# Mutating a minibinder against a DUF2750 domain-containing protein

The target was a DUF2750 domain-containing protein from Bacteroidota.

Target sequence: MKTKKDIENERTKLISGITNQLTLLVDDLQKQKPEKAFTIHVYEENMYWCVNWESTKLWKTDQFLKEYFQVQIWKSSEKYSLEGEHRVEDIFEHLSDQYFLYEGMTIQDLILMTDEIVEKTRAGVLEAVDKEIDSSY

Starting binder: GEIDERAVIEVKRQVEVLQEYVDAQMKKISELIEEGSLEALEEAKELLEAVMKNVPLKLEKIKKMIENILENA

The predicted pose of the binder on its target:
Amino acid sequence: MKTKKDIENERTKLISGITNQLTLLVDDLQKQKPEKAFTIHVYEENMYWCVNWESTKLWKTDQFLKEYFQVQIWKSSEKYSLEGEHRVEDIFEHLSDQYFLYEGMTIQDLILMTDEIVEKTRAGVLEAVDKEIDSSY
Amino acid sequence: GEIDERAVIEVKRQVEVLQEYVDAQMKKISELIEEGSLEALEEAKELLEAVMKNVPLKLEKIKKMIENILENA
Repeated sequence: MKTKKDIENERTKLISGITNQLTLLVDDLQKQKPEKAFTIHVYEENMYWCVNWESTKLWKTDQFLKEYFQVQIWKSSEKYSLEGEHRVEDIFEHLSDQYFLYEGMTIQDLILMTDEIVEKTRAGVLEAVDKEIDSSY
Repeated sequence: GEIDERAVIEVKRQVEVLQEYVDAQMKKISELIEEGSLEALEEAKELLEAVMKNVPLKLEKIKKMIENILENA
């Protein structure tokens, strides 16, 4: 049986593992597409990461204020979910597209799939940066 | 009651969106004022009027999101 301390240690390992690998991913993306100005934002109290880039996508005549790919882990009942989602936002409106969703995961499952999480995020970001948005009125 | 953690994260994000909006608009307004032509000043006025309209609307939305979290707690 795992103690609360054991669970917190696994959670810390998961968070640091994903954060480190996503930071390396952002460095790689910035080398590959320097004009996009990729950055990472980590919400330290949460299992939530945003890979951000400068958007060229338009809503009406203006560029979206923010564009990013978010990776989020949350607990539902006794298990964890993991989601990757592309978002573009203006002050009032946003568009989102889910790239992956895994449910019923343990923390150890997530630790073991950290490489897969990062590679799915790489693929999602590279697809999203080139994807056209239908912004017709 | 239980706090919906995903809803709280969404509120955090919407606060950040509002901050970034204001920062971007103030930067544009400042640049237009520095340019100083009549056309630039008219554009700066229009941008400022939009900010004055949009910020309270966004704040009300954020307030309602927080109220919903509290009601469901």

All structures and outcomes here were computed predictions, and binding was never measured.

## Helix 1 and the target's charged strand residues

The binder mutation E10→Q was predicted to be harmful relative to the starting design, the initial reference. E10 had formed a salt bridge with target R87, which a neutral amide cannot do. That pairing may have mattered in the starting design, but the mutant's placement was too uncertain to tell.

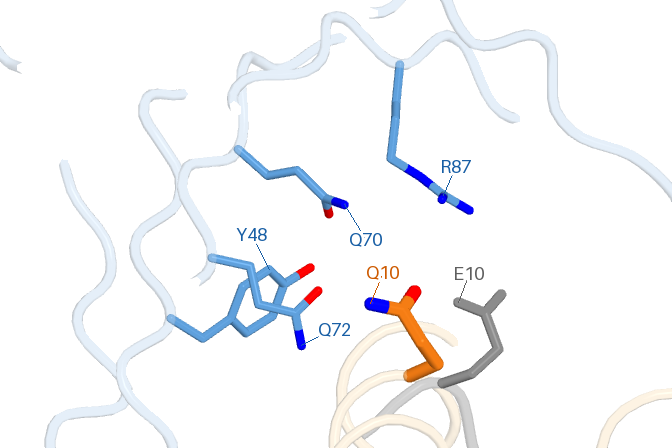
E10→Q with target Y48, Q70, Q72 and R87; close-ups show the old side chain in gray, the new in orange and target residues in blue. These views use one predicted model apiece and draw its polar contacts as dashes; only those that persist from model to model count as bonds in the text.

Combining R6→L with L18→K was predicted to be very harmful. Binder R6 had hydrogen-bonded to target Q72, rested against W74 and paired with E83, while binder L18 had grazed target I91. No reliable complex emerged, so neither the lost arginine nor the added lysine could be singled out.

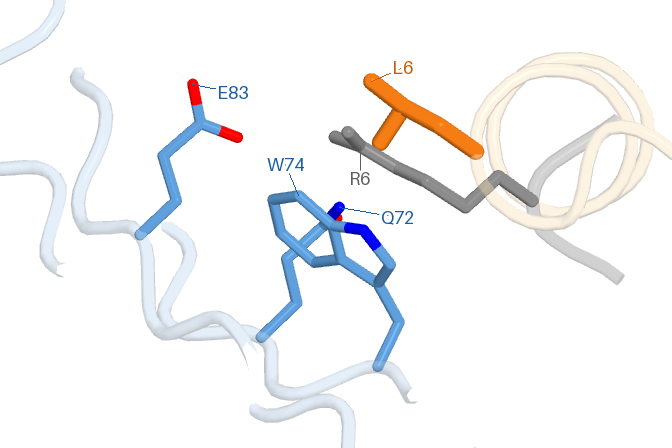
R6→L beside target Q72, W74 and E83.

## Around target F64, I91 and F92

Together, A24→L and K58→A were predicted to be helpful, and this mutant became the reference. Binder L24 reached target F64, where alanine had made no lasting contact. On helix 2, A58 still lay against target I91 and F92 but lacked the lysine's hydrogen bond to the I91 backbone. Binder Q14 now bonded to that backbone, and binder V17 gained contact with target K66 and E89. Better nonpolar coverage of the loops was a plausible cause, though neither mutation was tested alone.

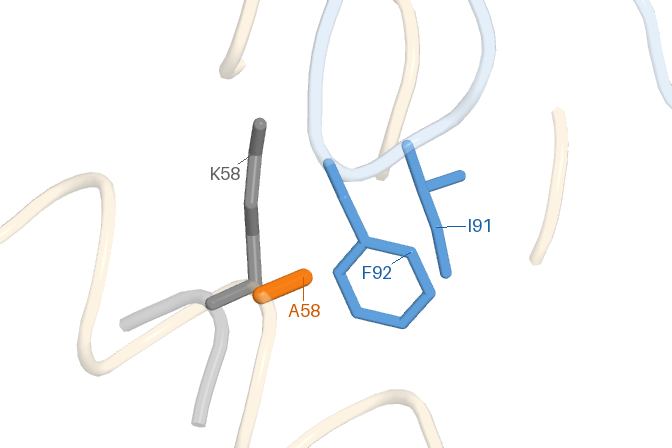
K58→A next to target I91 and F92.

The prediction for E16→I with E20→D was harmful. Binder I16 lost the glutamate's hydrogen bond to target Y43 and only brushed the ring. The shorter D20 kept the salt bridge to target K66 but no longer reached F64. Binder K12, L18 and Y21 also lost contact with target Y43, I91 and F64, respectively, suggesting a looser fit along the helix.

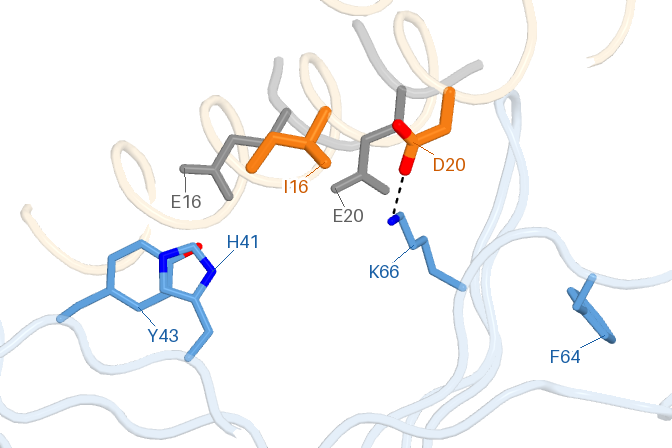
E20→D and E16→I with target H41, Y43, F64 and K66.

On its own, L18→Q was predicted to be severely harmful. In the reference, binder L18 sat against target I91, whereas the mutant could not be placed with confidence. A polar amide was probably a poor substitute for leucine beside that aliphatic side chain.

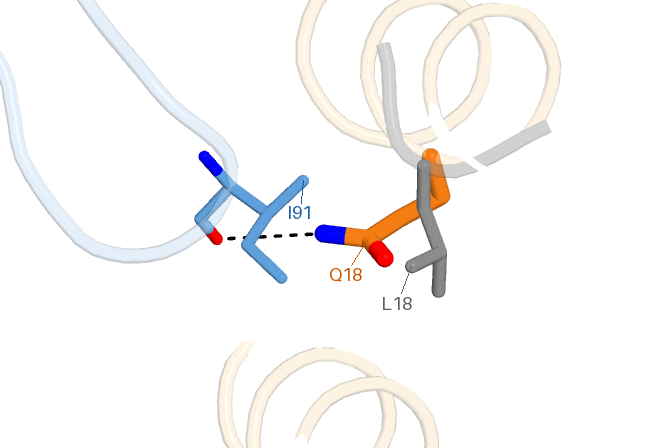
L18→Q beside target I91.

Q14→K came out as helpful in the prediction and was carried forward. The glutamine had hydrogen-bonded to the backbone of target I91. The lysine instead formed a salt bridge with target E89, bonded to the backbone of D90 and E93, and leaned on I91. It seemed to suit this acidic loop by offering both a positive tip and a nonpolar stem.

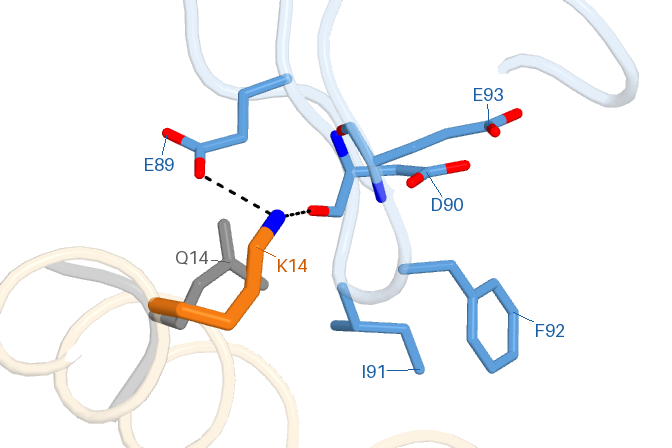
Q14→K among target E89, D90, I91, F92 and E93.

The reversion K14→Q, made alongside A58→F, was predicted to be strongly harmful, and no dependable binding arrangement was found. It removed the lysine that had paired with target E89. Phenylalanine may also have crowded target I91 and F92, which alanine already touched, but its share of the loss was unresolved.

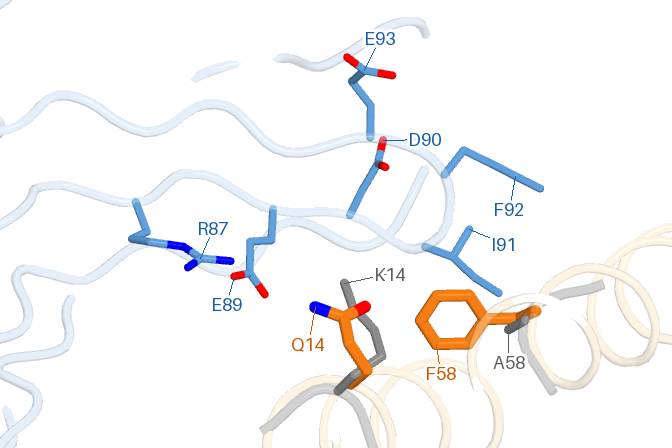
K14→Q and A58→F with target R87, E89, D90, I91, F92 and E93.

## Helix 1 along the target's aromatic residues

I9→M was predicted to be harmless, with no clear gain, so the reference kept I9. Both side chains lay against target N46 and Y48. The flexible methionine also reached target Y43, but that extra contact made no evident difference.

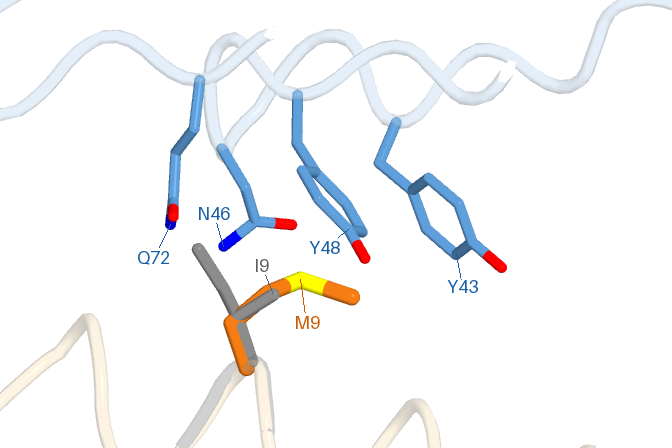
I9→M near target Y43, N46, Y48 and Q72.

A mutant carrying E10→A, R13→S, L18→Y and K61→G was predicted to be very harmful. Binder A10 lost the salt bridge to target R87, Y18 only skimmed target I91, and G61 gave up contact with target F92. Binder R13 had bonded to target Y43, rested on Y68 and paired with E89; serine offered just hydrogen bonds to Y68 and E89. New contacts from binder K14 and V17 apparently did not offset these scattered losses.

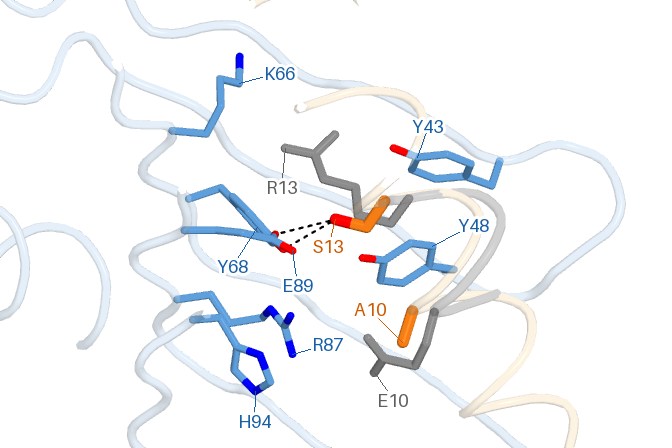
R13→S and E10→A with target Y43, Y48, Y68, R87 and E89.

Pairing R6→Q with E20→S had a large harmful effect in the prediction. Binder Q6 retained a hydrogen bond to target Q72 but lost W74 and E83. Binder S20 hydrogen-bonded to target K66 in place of the salt bridge and no longer met F64. Each site thus lost both a charge pair and an aromatic contact, which together may have explained the result.

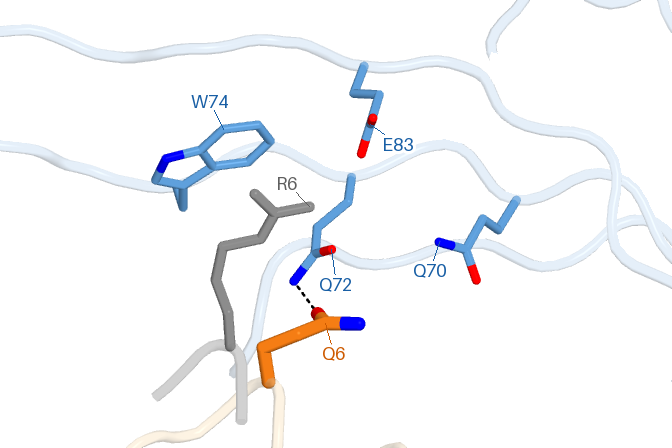
R6→Q beside target Q70, Q72, W74 and E83.

Y21→W was predicted to be harmful. The binder's tryptophan met target F64 and I91 just as tyrosine had, so the contacts did not explain the difference.

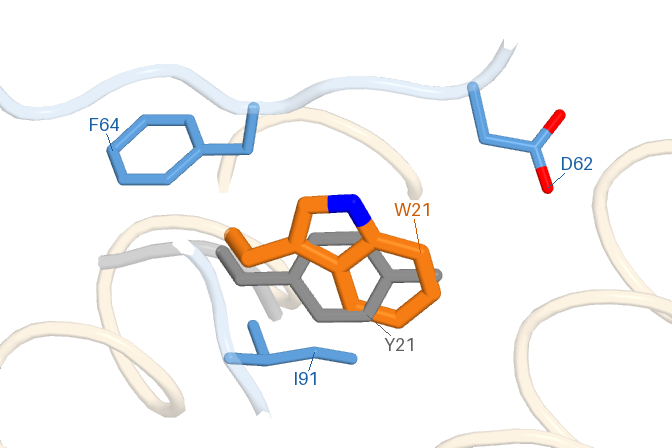
Y21→W with target D62, F64 and I91.

## Near target R87 and F92

E10→K with L57→A was predicted to be harmless but no better, leaving the reference unchanged. Binder K10 lost the salt bridge to target R87 and scarcely met that residue, while binder A57 still touched target F92. Tolerance of this charge reversal suggested that the R87 pairing was dispensable in this background.

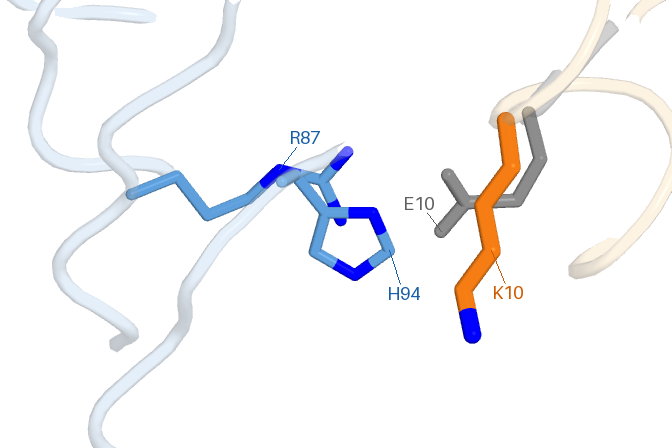
E10→K near target R87 and H94.

Taken together, R6→Q, E10→Q, L18→F and L57→K were predicted to be harmful. Binder Q6 stayed against target W74 and binder K57 against target F92, but F18 made only glancing contact with target I91. The salt bridges to target E83 and R87 disappeared, as did the one from binder R13 to target E89. No single mutation could be held responsible.

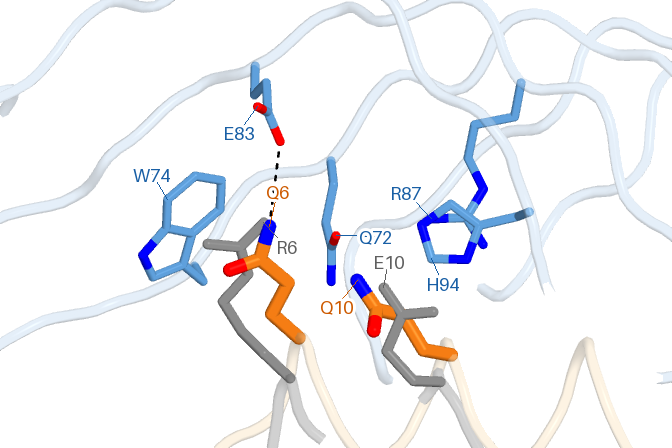
R6→Q and E10→Q with target Q72, W74, E83, R87 and H94.

## The target's tyrosines and neighboring F64

The combination of E5→P, I9→M, R13→I and V17→I was predicted to be helpful and became the reference. Binder P5 rested on target W74, where glutamate had found no steady partner; proline is often tolerated near the start of a helix. M9 again added target Y43. I13 exchanged arginine's polar bonds for nonpolar contact with target Y43, Y48 and Y68, and I17 added target F64 to valine's contacts with K66, E89 and I91.

Broader coverage of the aromatic surface plausibly outweighed the losses, which included binder R6's bond to target Q72 and binder K61's contact with target F92. The gain belonged to the set, since only I9→M had been tested alone, with little effect.

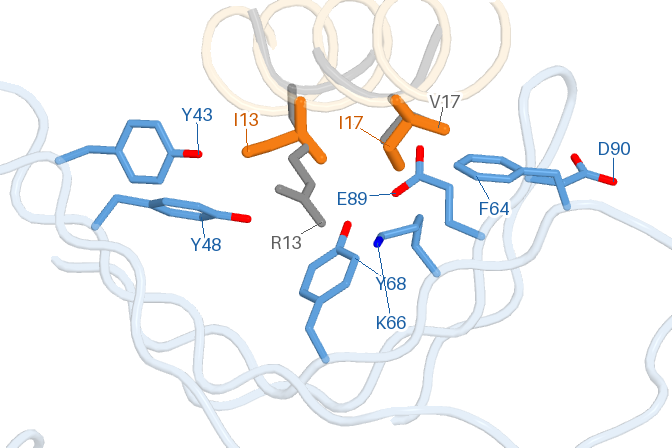
V17→I and R13→I with target Y43, Y48, F64, K66, Y68 and E89.

For I17→L, the predicted effect was harmful. The binder's leucine kept contact with target F64, K66, E89 and I91 and added D90, so no missing partner accounted for it. Isoleucine's branching close to the backbone may simply have fitted better.

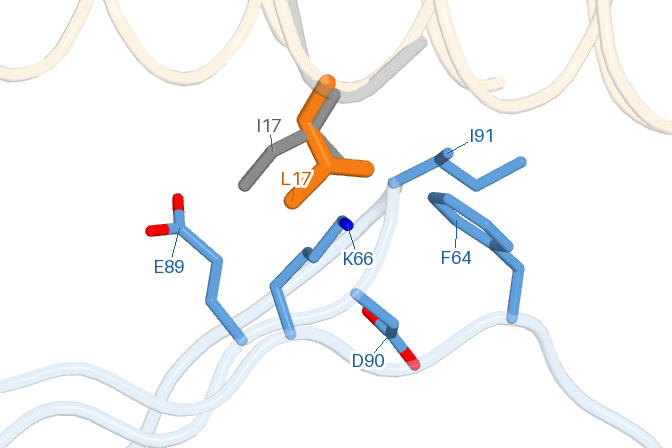
I17→L among target F64, K66, E89, D90 and I91.

P5→R, R6→S, E16→A and Y21→I were jointly predicted to be highly harmful. In the reference, binder P5 and R6 had covered target W74, R6 had paired with target E83, E16 had bonded to target Y43, and Y21 had spanned target F64 and I91. The mutant's position was too uncertain to show which changes mattered.

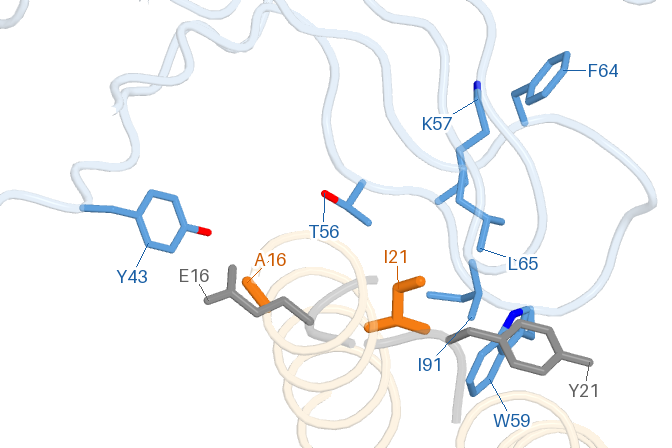
Y21→I and E16→A with target Y43, W59, F64, L65 and I91.

## The whole interface

The best design carried E5→P, I9→M, R13→I, Q14→K, V17→I, A24→L and K58→A. It was predicted to be far better than the start, with a confidently modelled interface.

Final binder: GEIDPRAVMEVKIKVEILQEYVDLQMKKISELIEEGSLEALEEAKELLEAVMKNVPLALEKIKKMIENILENA

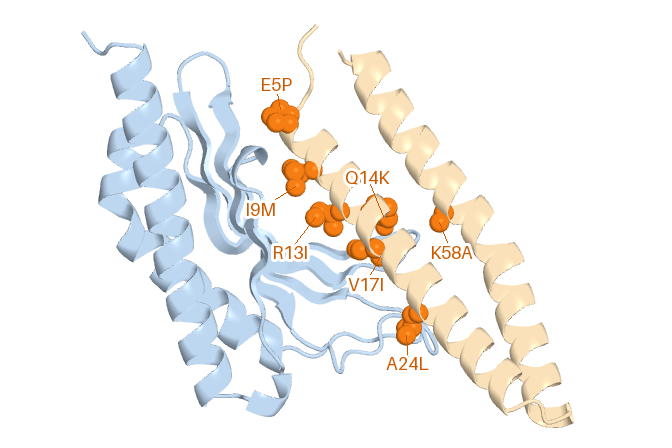
The final complex, with the target in pale blue, the binder in pale orange and side chains that differ from the start as orange spheres.

The predictions favored a largely nonpolar helix 1 face over the target's aromatic residues: binder P5 at target W74, M9 and I13 on the target's tyrosines, and I17, Y21 and L24 around target F64. Binder L18 met target I91, while N54, L57 and a small A58 on helix 2 covered target F92.

They also favored long charged side chains that combine polar bonds with packing. The clearest case was binder K14, at target E89 and the adjoining loop backbone. Binder R6, E16 and E20, facing target E83, Y43 and K66, appeared worth keeping, although they were only ever replaced alongside other mutations. The need for binder E10 seemed to depend on context.

The predictions argued against a polar residue at binder position 18, where mutants carrying aromatic rings also fared poorly. They disfavored leucine in place of I17 and tryptophan in place of Y21 as well, so hydrophobic side chains appeared to need a fitting shape as much as nonpolar character.